# Reshaping a minibinder against a Nitrospinota cytochrome c

The starting design was a helical minibinder of 72 residues, set against a largely loop-built surface of a Nitrospinota cytochrome c. Binder helix 4 lay across the target's P76, M77, M93 and L132, while helix 5 ran beside target K95, G96 and F97. The binder's Y36 and Y40 sat near target P92.

Target sequence: MRRQRRVRIWVRGIMVFFAGGLFLGSSVWAEESGQCPQPRFTGKAPDAVYNLKNPLEPNPENLSAGEVLFQNRAKPMPCKMCHGVKGDGQGPMSKGFDPPPRNFTCAQTINGVPDGQLFWIIQNGSPGTGMLAFKSLKDDQVWQVVLFIRKLVQP

Starting binder: MDLEEALDETADGSEEGREFRAFMSEPRVRELMERYRKEYSEEIYYSVVLYLYLLYKRDPDLFYRMMERLME

Here is the predicted structure of the unmutated complex.
């Protein structure tokens, strides 16, 4: 039983490894980034909010204001503490949460999320997750954060 | 509740301030907060403290699961 199991695993492993696919799989240890894509855990916003488009222009002032909120000033806590400085969902608190924080760099995940849905989640939080409501942010501050989040997307 | 409100309530000895102080006195909470205190500015540190307290108040079961994962 001992030899038979080891030999069978080793032989199957050789056939798989010879295909080179495991060498590609072995590169997993080289780069760990936030999960991409991610399933949606937050309920849909009310239709009136869900269908809103960001009313702010993505000009330098609005983008800078969004960045300052994201990195430093958002209350109760800066977004980066969970979402990371790069928005990859790998912030210093991210290990504590299941589901993990949204990876804003993941085009496959975030490009399908309307502006109004992001706005709603920031204002109201995501019950059952580590994302609290950011009630102290004014509407245009939330919109500025949404502008900055869109800047973080990687092709 | 923002950071100034939480600090003021702690100073005033109100019921919310006492609950917040008790939360901060929990040994596992103190250990976690000390890690952040060493790495971040005082303002960020108190923001993290406030966030975790608000999470605890909203969903204590999720908070304790989160703390166990962070302490690993």
């Amino acid at each position: 039983m001992r030899r038979q199991r080891r030999v069978r695993i080793w032989v199957r492993g050789i056939m798989v490894f010879f295909a080179g696919g495991l060498f590609l799989g072995s590169s997993v240890w080289a780069e760990e980034s936030g999960q991409c894509p991610q399933p949606r855990f937050t309920g849909k916003a009310p239709d009136a909010v869900y269908n809103l488009k960001n009313p702010l222009e993505p000009n330098p002032e609005n983008l800078s204001a969004g960045e300052v909120l994201f990195q430093n000033r958002a209350k109760p806590m800066p977004c980066k503490m969970c979402h990371g400085v790069k928005g990859d969902g790998q912030g210093p608190m991210s290990k504590g949460f299941d589901p993990p924080p949204r990876n804003f760099t993941c085009a496959q995940t975030i490009n399908g999320v309307p502006d109004g849905q992001l706005f709603w989640i920031i204002q109201n939080g995501s019950p059952g997750t580590g994302m609290l409501a950011f009630k102290s942010l004014k509407d245009d501050q939330v919109w500025q954060v949404v502008l900055f989040i869109r800047k973080l997307v990687q092709p | 509740m923002d950071l100034e409100e939480a600090l003021d309530e702690t100073a005033d000895g109100s019921e919310e301030g006492r609950e917040f102080r008790a939360f901060m006195s929990e040994p596992r909470v103190r250990e976690l907060m000390e890690r952040y205190r060493k790495e971040y500015s005082e303002e960020i540190y108190y923001s993290v403290v406030l966030y975790l307290y608000l999470l605890y108040k909203r969903d204590p079961d999720l908070f304790y699961r989160m703390m166990e994962r962070l302490m690993e």

All structures and outcomes here were computed, not measured, and real binding may differ. Each variant was built on and compared with the best design so far, called the reference. Substitutions always refer to the binder.

## 1. Y51L and R69E

Y51, on helix 4, touched target P76, M77, L132 and F134 and hydrogen-bonded to the G130 and L132 backbone. R69, on helix 5, bonded to target K95's backbone. With Y51L and R69E installed, the design was predicted to be a far inferior binder. No reliable pose emerged, perhaps because leucine lacks tyrosine's reach and hydroxyl, though the charge reversal may also have mattered.

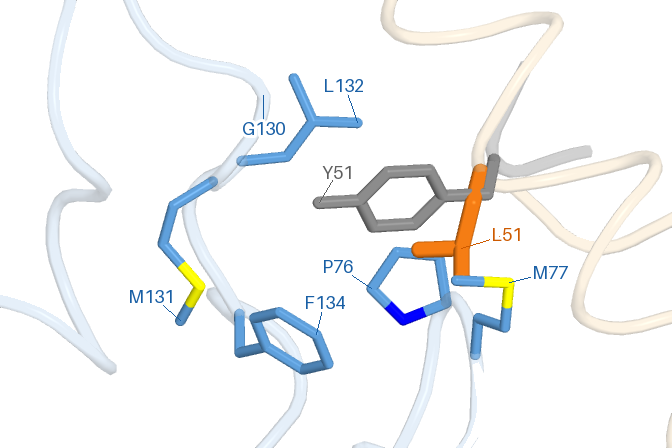
Y51L overlaid on the reference pose near target P76, M77 and L132, with the old side chain gray, the new one orange and target residues blue. Dashes in these pictures mark polar contacts in a single prediction; the description keeps to bonds found in a majority of the models.

## 2. E43L, L55E, R58K and L62F

E43 formed a salt bridge with target R73, L55 touched F97 and L132, R58 bonded to the T129 and M131 backbone, and L62 met T129. These substitutions weakened the modelled complex greatly. Its arrangement was uncertain, but placing a charge against hydrophobic side chains was one plausible cost.

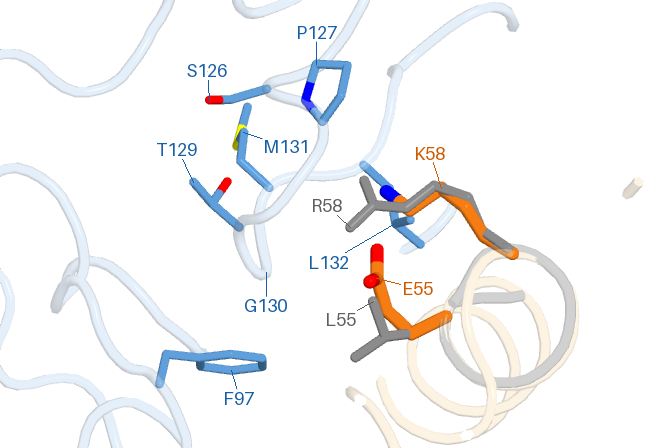
R58K and L55E overlaid on the reference pose beside target F97, T129, M131 and L132.

## 3. L54E and M66L

L54 rested on target P76, and M66 on G96 and F97. Predicted affinity declined from the reference. L66 kept methionine's partners, but E54 shifted to target L132, and the binder's Y51 lost F134 and its bond to L132. Disturbing that tyrosine may explain the drop.

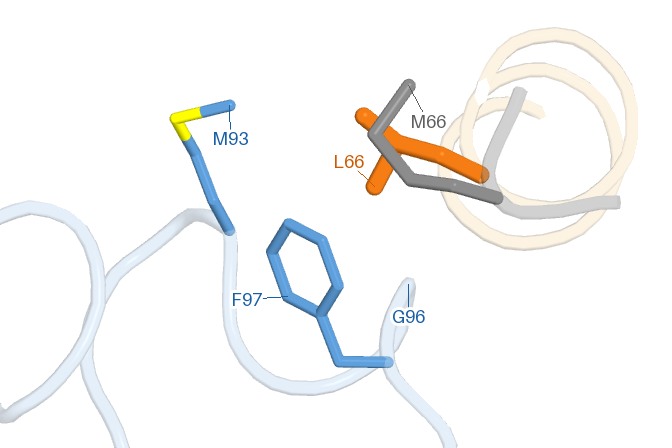
M66L beside target M93, G96 and F97.

## 4. L62M and R69W

On helix 5, L62 contacted target T129, while R69 lay against K95 and G96. Together, L62M and R69W severely impaired predicted binding. The binder docked differently, with M62 on target M81 and P92 and W69 on K80 and M81, suggesting that the original fit had become less favorable.

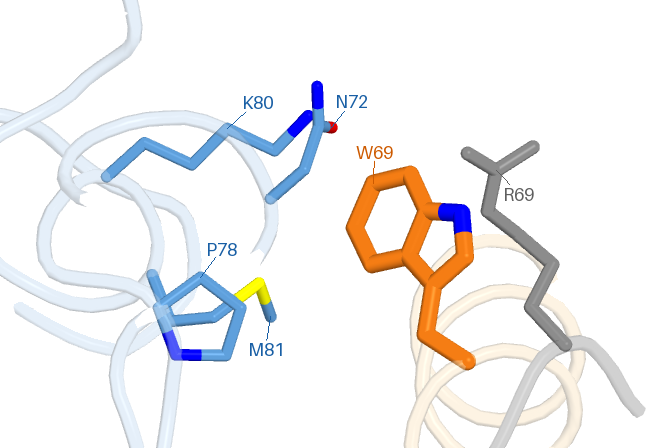
R69W near target K80 and M81, with the old binder overlaid on the new pose.

## 5. Y40A, E43M, L55R and R58K

The loop residue Y40 covered target M81 and P92, E43 paired with R73, and L55 and R58 both touched L132. This variant was expected to be a much poorer binder. It had no trustworthy pose, so lost ring packing and a charge at position 55 remained only suspects.

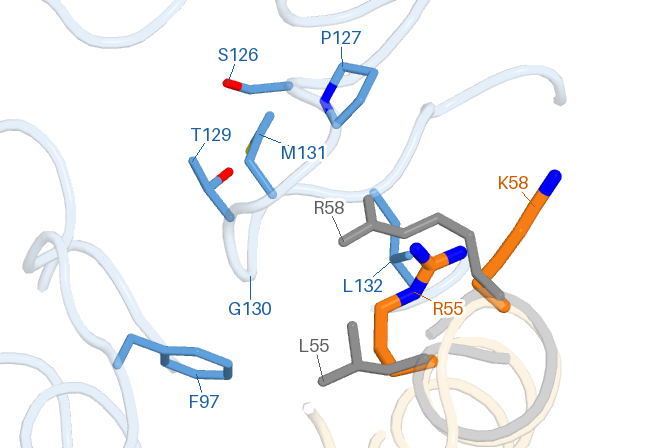
R58K and L55R overlaid on the reference pose near target F97, T129 and L132.

## 6. Y51V and R58T

Both original side chains hydrogen-bonded to the backbone of the target's T129–L132 loop. Owing to Y51V and R58T, the computed complex weakened sharply. V51 retained only target P76 and M77, and T58 made no lasting contact. These short side chains apparently could not reach the loop.

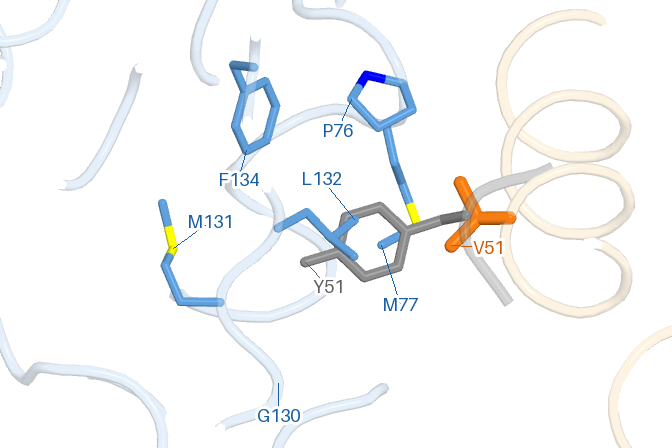
Y51V among target P76, M77, L132 and F134.

## 7. Y36W, L55I, L62K and M66K

Y36, on helix 3, bonded to target P92's backbone and touched M93. L55 and M66 shared target F97, and L62 met T129. Predicted affinity fell far below the reference. The model found no convincing pose; lysines at formerly hydrophobic contacts may have contributed.

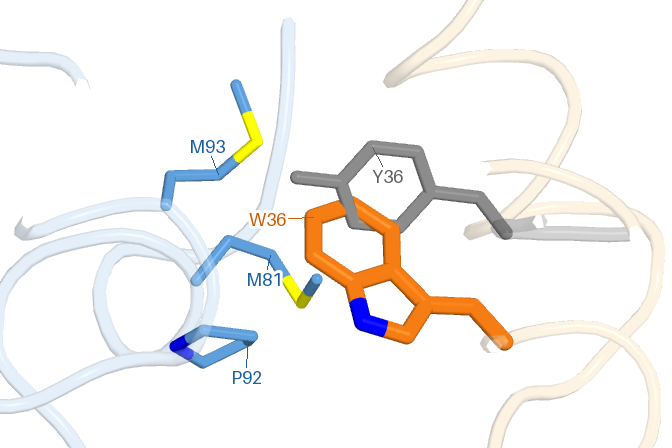
Y36W beside target M81, P92 and M93.

## 8. Y40L, E43A, L55Y and R69S

Y40 lay on target M81 and P92, E43 paired with R73, L55 met F97 and L132, and R69 bonded to K95. Introducing this set badly impaired predicted binding. With docking unresolved, lost polar contacts could not be separated from possible crowding by Y55.

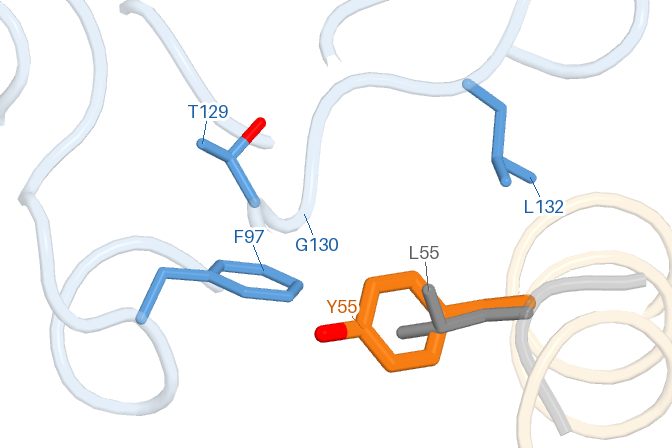
L55Y overlaid on the reference pose near target F97 and L132.

## 9. Y51M, R58T, L62Y and M66F

Y51, R58 and L62 all engaged the target's T129–L132 loop, while M66 touched G96 and F97. The result was predicted to be an inferior binder. Y62 made new bonds to the target's D98 and G130 backbone, and F66 added M93. Those gains seemingly could not offset the hydrogen bonds missing from M51 and T58.

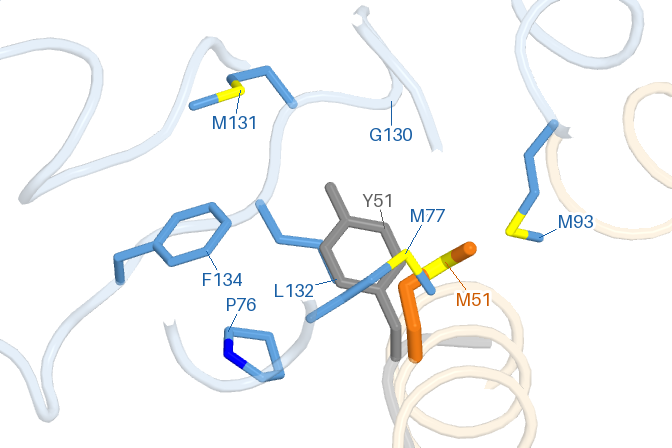
Y51M among target M77, M93 and L132.

## 10. Y51W and D59Q

Y51 spanned target P76 to F134, whereas the binder's loop residue D59 only grazed G128. The modelled complex weakened markedly. W51 gained target M93 and F97, and Q59 bonded to G128's backbone, but tyrosine's hydrogen bonds vanished, as did R58's hold on the target. Extra packing probably could not replace that network.

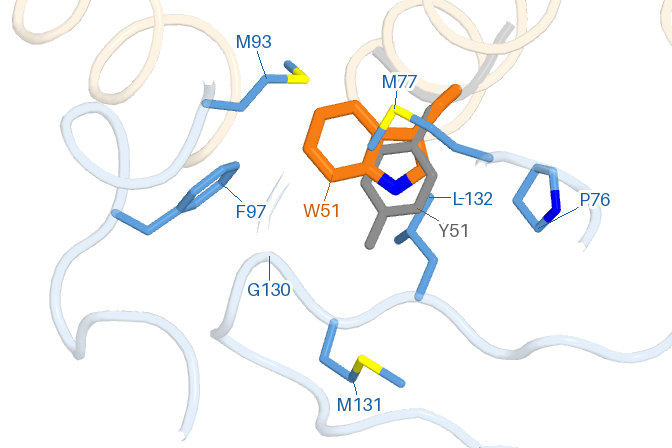
Y51W among target M77, M93, F97 and L132.

## 11. V48N and R69A

V48, on helix 4, nestled against target M77 and M93, and R69 contacted K95 and G96. Predicted affinity dropped steeply. No dependable pose was found, although a polar amide would be expected to suit two methionines poorly.

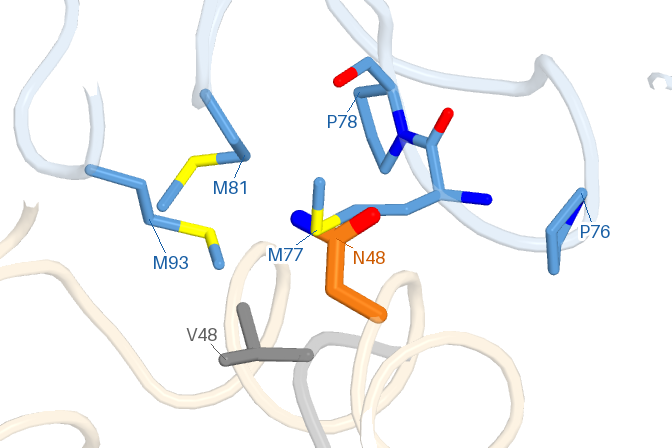
V48N overlaid on the reference pose near target M77 and M93.

## 12. Y36F and L62I

Y36 bonded to target P92's backbone and touched M93, while L62 rested on T129. These substitutions improved predicted binding, and both were carried into a new reference. F36 gave up the hydrogen bond but contacted target M81 and M93, and I62 added G128. Better nonpolar packing may have helped, though neither substitution was tested alone.

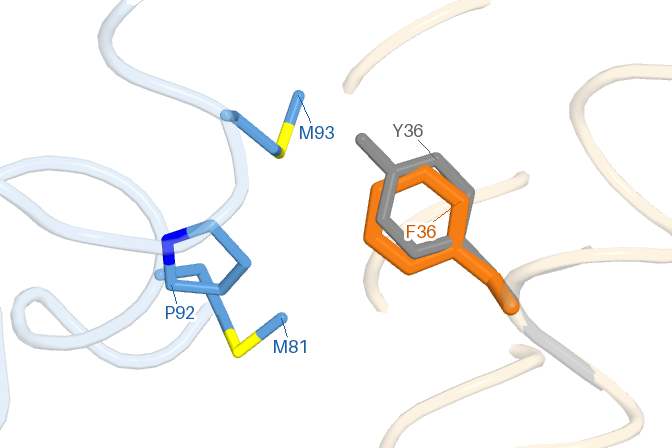
Y36F beside target M81, P92 and M93.

## 13. E9Q, E31A, Y40F and Y64K

Only Y40 had steady target contacts, with M81 and P92. With all four substitutions installed, the design was predicted to be a superior binder and became the reference. F40 kept the same partners, and the other three stayed off the interface. V48 regained target M93, lost in the previous step, while F36 lost M81, L52 lost M93 and L55 lost F97. These contacts did not explain the gain.

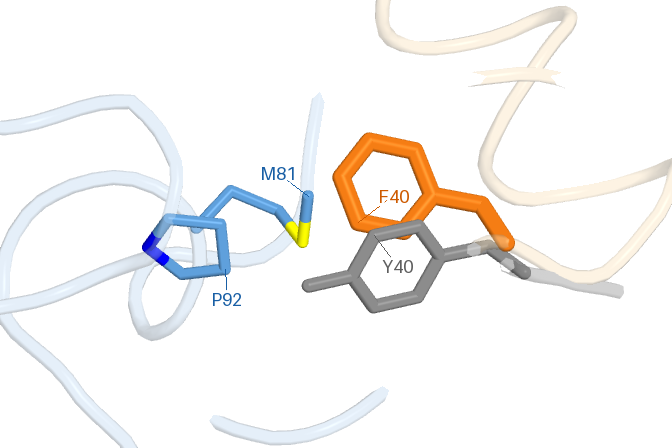
Y40F against target M81 and P92.

## 14. E43F, Y51W, L52A and I62N

E43 by now had no steady partner, and L52 only brushed target M93. Y51 retained its backbone bonds, and I62 touched target G128 and T129. The computed complex weakened. W51 bonded to target G130 but lost F134 and the bond to L132, while F43 and N62 made only glancing contacts. Tryptophan again seemed an imperfect stand-in.

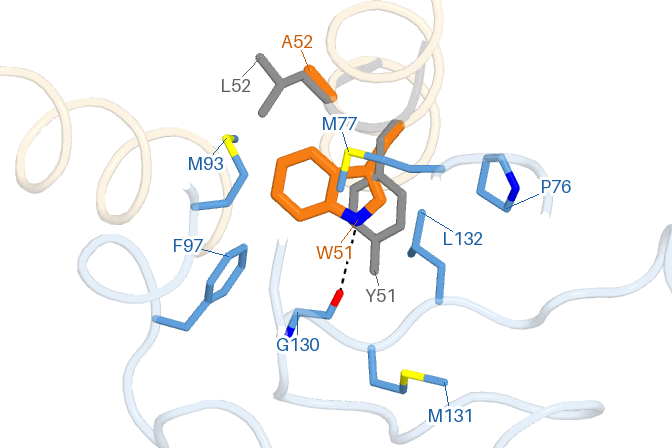
Y51W and L52A near target M77, M93, G130 and L132.

## 15. F23Y and E26R

Neither F23, on helix 2, nor the loop residue E26 consistently touched the target. Predicted affinity was about the same, and the reference was kept. The new side chains also stayed clear of the interface, which probably explained the tolerance.

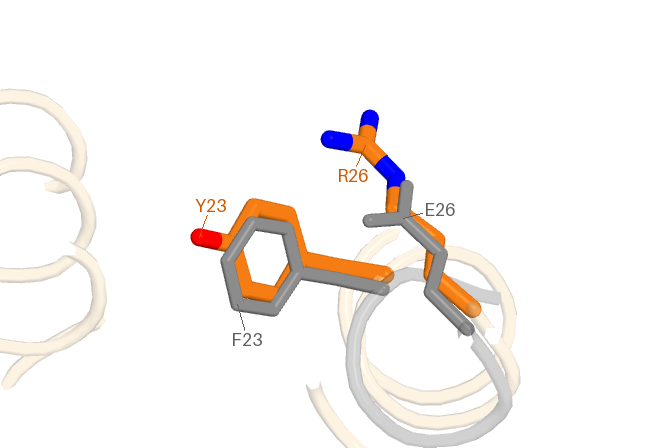
F23Y and E26R, with no target residue close enough to draw.

## 16. V48L, L55F, R58S and R69T

V48 met target M77 and M93, L55 touched L132, R58 bonded to T129 and M131, and R69 lay on G96. This combination greatly impaired predicted binding. The pose changed, taking T69 to target P78 and M81 and leaving S58 without a partner. Added bulk and lost backbone bonds may both have dislodged helix 4.

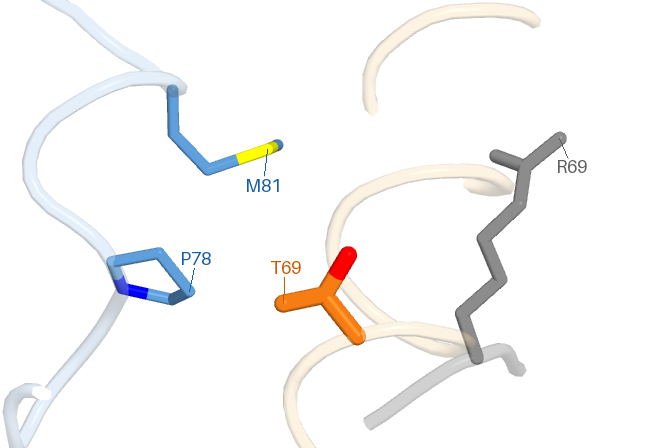
R69T near target P78 and M81, with the old binder overlaid on the new pose.

## 17. F40I and E43Y

F40 covered target M81 and P92, while E43 had no persistent contact. The variant was expected to be a poorer binder. Y43 hydrogen-bonded to target K75, but I40 lost P92, and Y51 lost P76, F134 and its bond to L132. A flat ring at position 40 may help seat the neighboring helix.

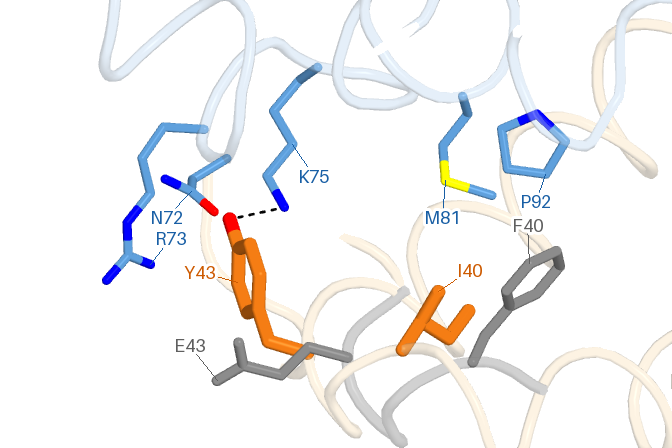
F40I and E43Y near target K75, M81 and P92.

## 18. Y51P and L52A

Y51 linked target P76 and M77 with the loop around L132, and L52 skimmed M93. Owing to these substitutions, the modelled complex weakened drastically. P51 touched only target P76 and M77, and nearby I44, S47 and V48 lost contacts too. Proline removed the hydroxyl and may have distorted helix 4.

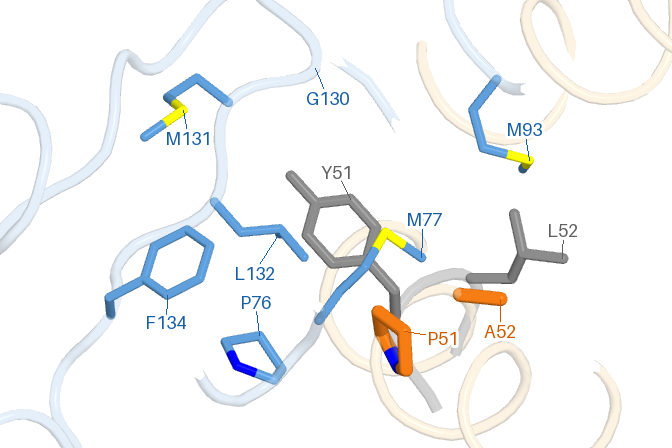
Y51P and L52A near target P76, M77, M93 and L132.

## What this target wants

Variant 13 was the best overall, carrying E9Q, E31A, Y36F, Y40F, L62I and Y64K. It had a confidently modelled interface and far better predicted binding than the start.

Final binder: MDLEEALDQTADGSEEGREFRAFMSEPRVRALMERFRKEFSEEIYYSVVLYLYLLYKRDPDIFKRMMERLME

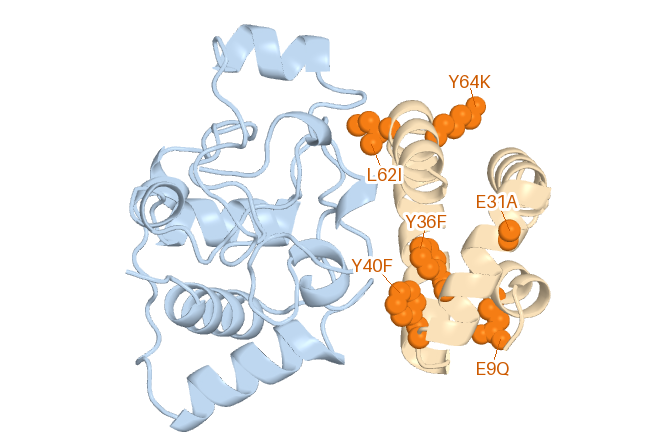
The final complex, with the target pale blue, the binder pale orange and substituted side chains as orange spheres.

The predictions favored keeping the binder's Y51 and R58, whose long side chains hydrogen-bond to the backbone of the target's T129–L132 loop. Every variant replacing either fared worse, though always alongside other substitutions.

Around them, the models favored hydrophobic packing: phenylalanines at binder positions 36 and 40 against target M93, M81 and P92, compact V48 between target M77 and M93, and binder leucines 50, 54 and 55 on target P76 and L132. On helix 5, they favored I62 against target G128 and T129, with M66 and R69 retained beside G96.

The predictions argued against charged or polar groups at these hydrophobic contacts, extra bulk at 51 or 55, and proline within helix 4. New contacts elsewhere did not rescue any variant that loosened the modelled grip of Y51 and R58.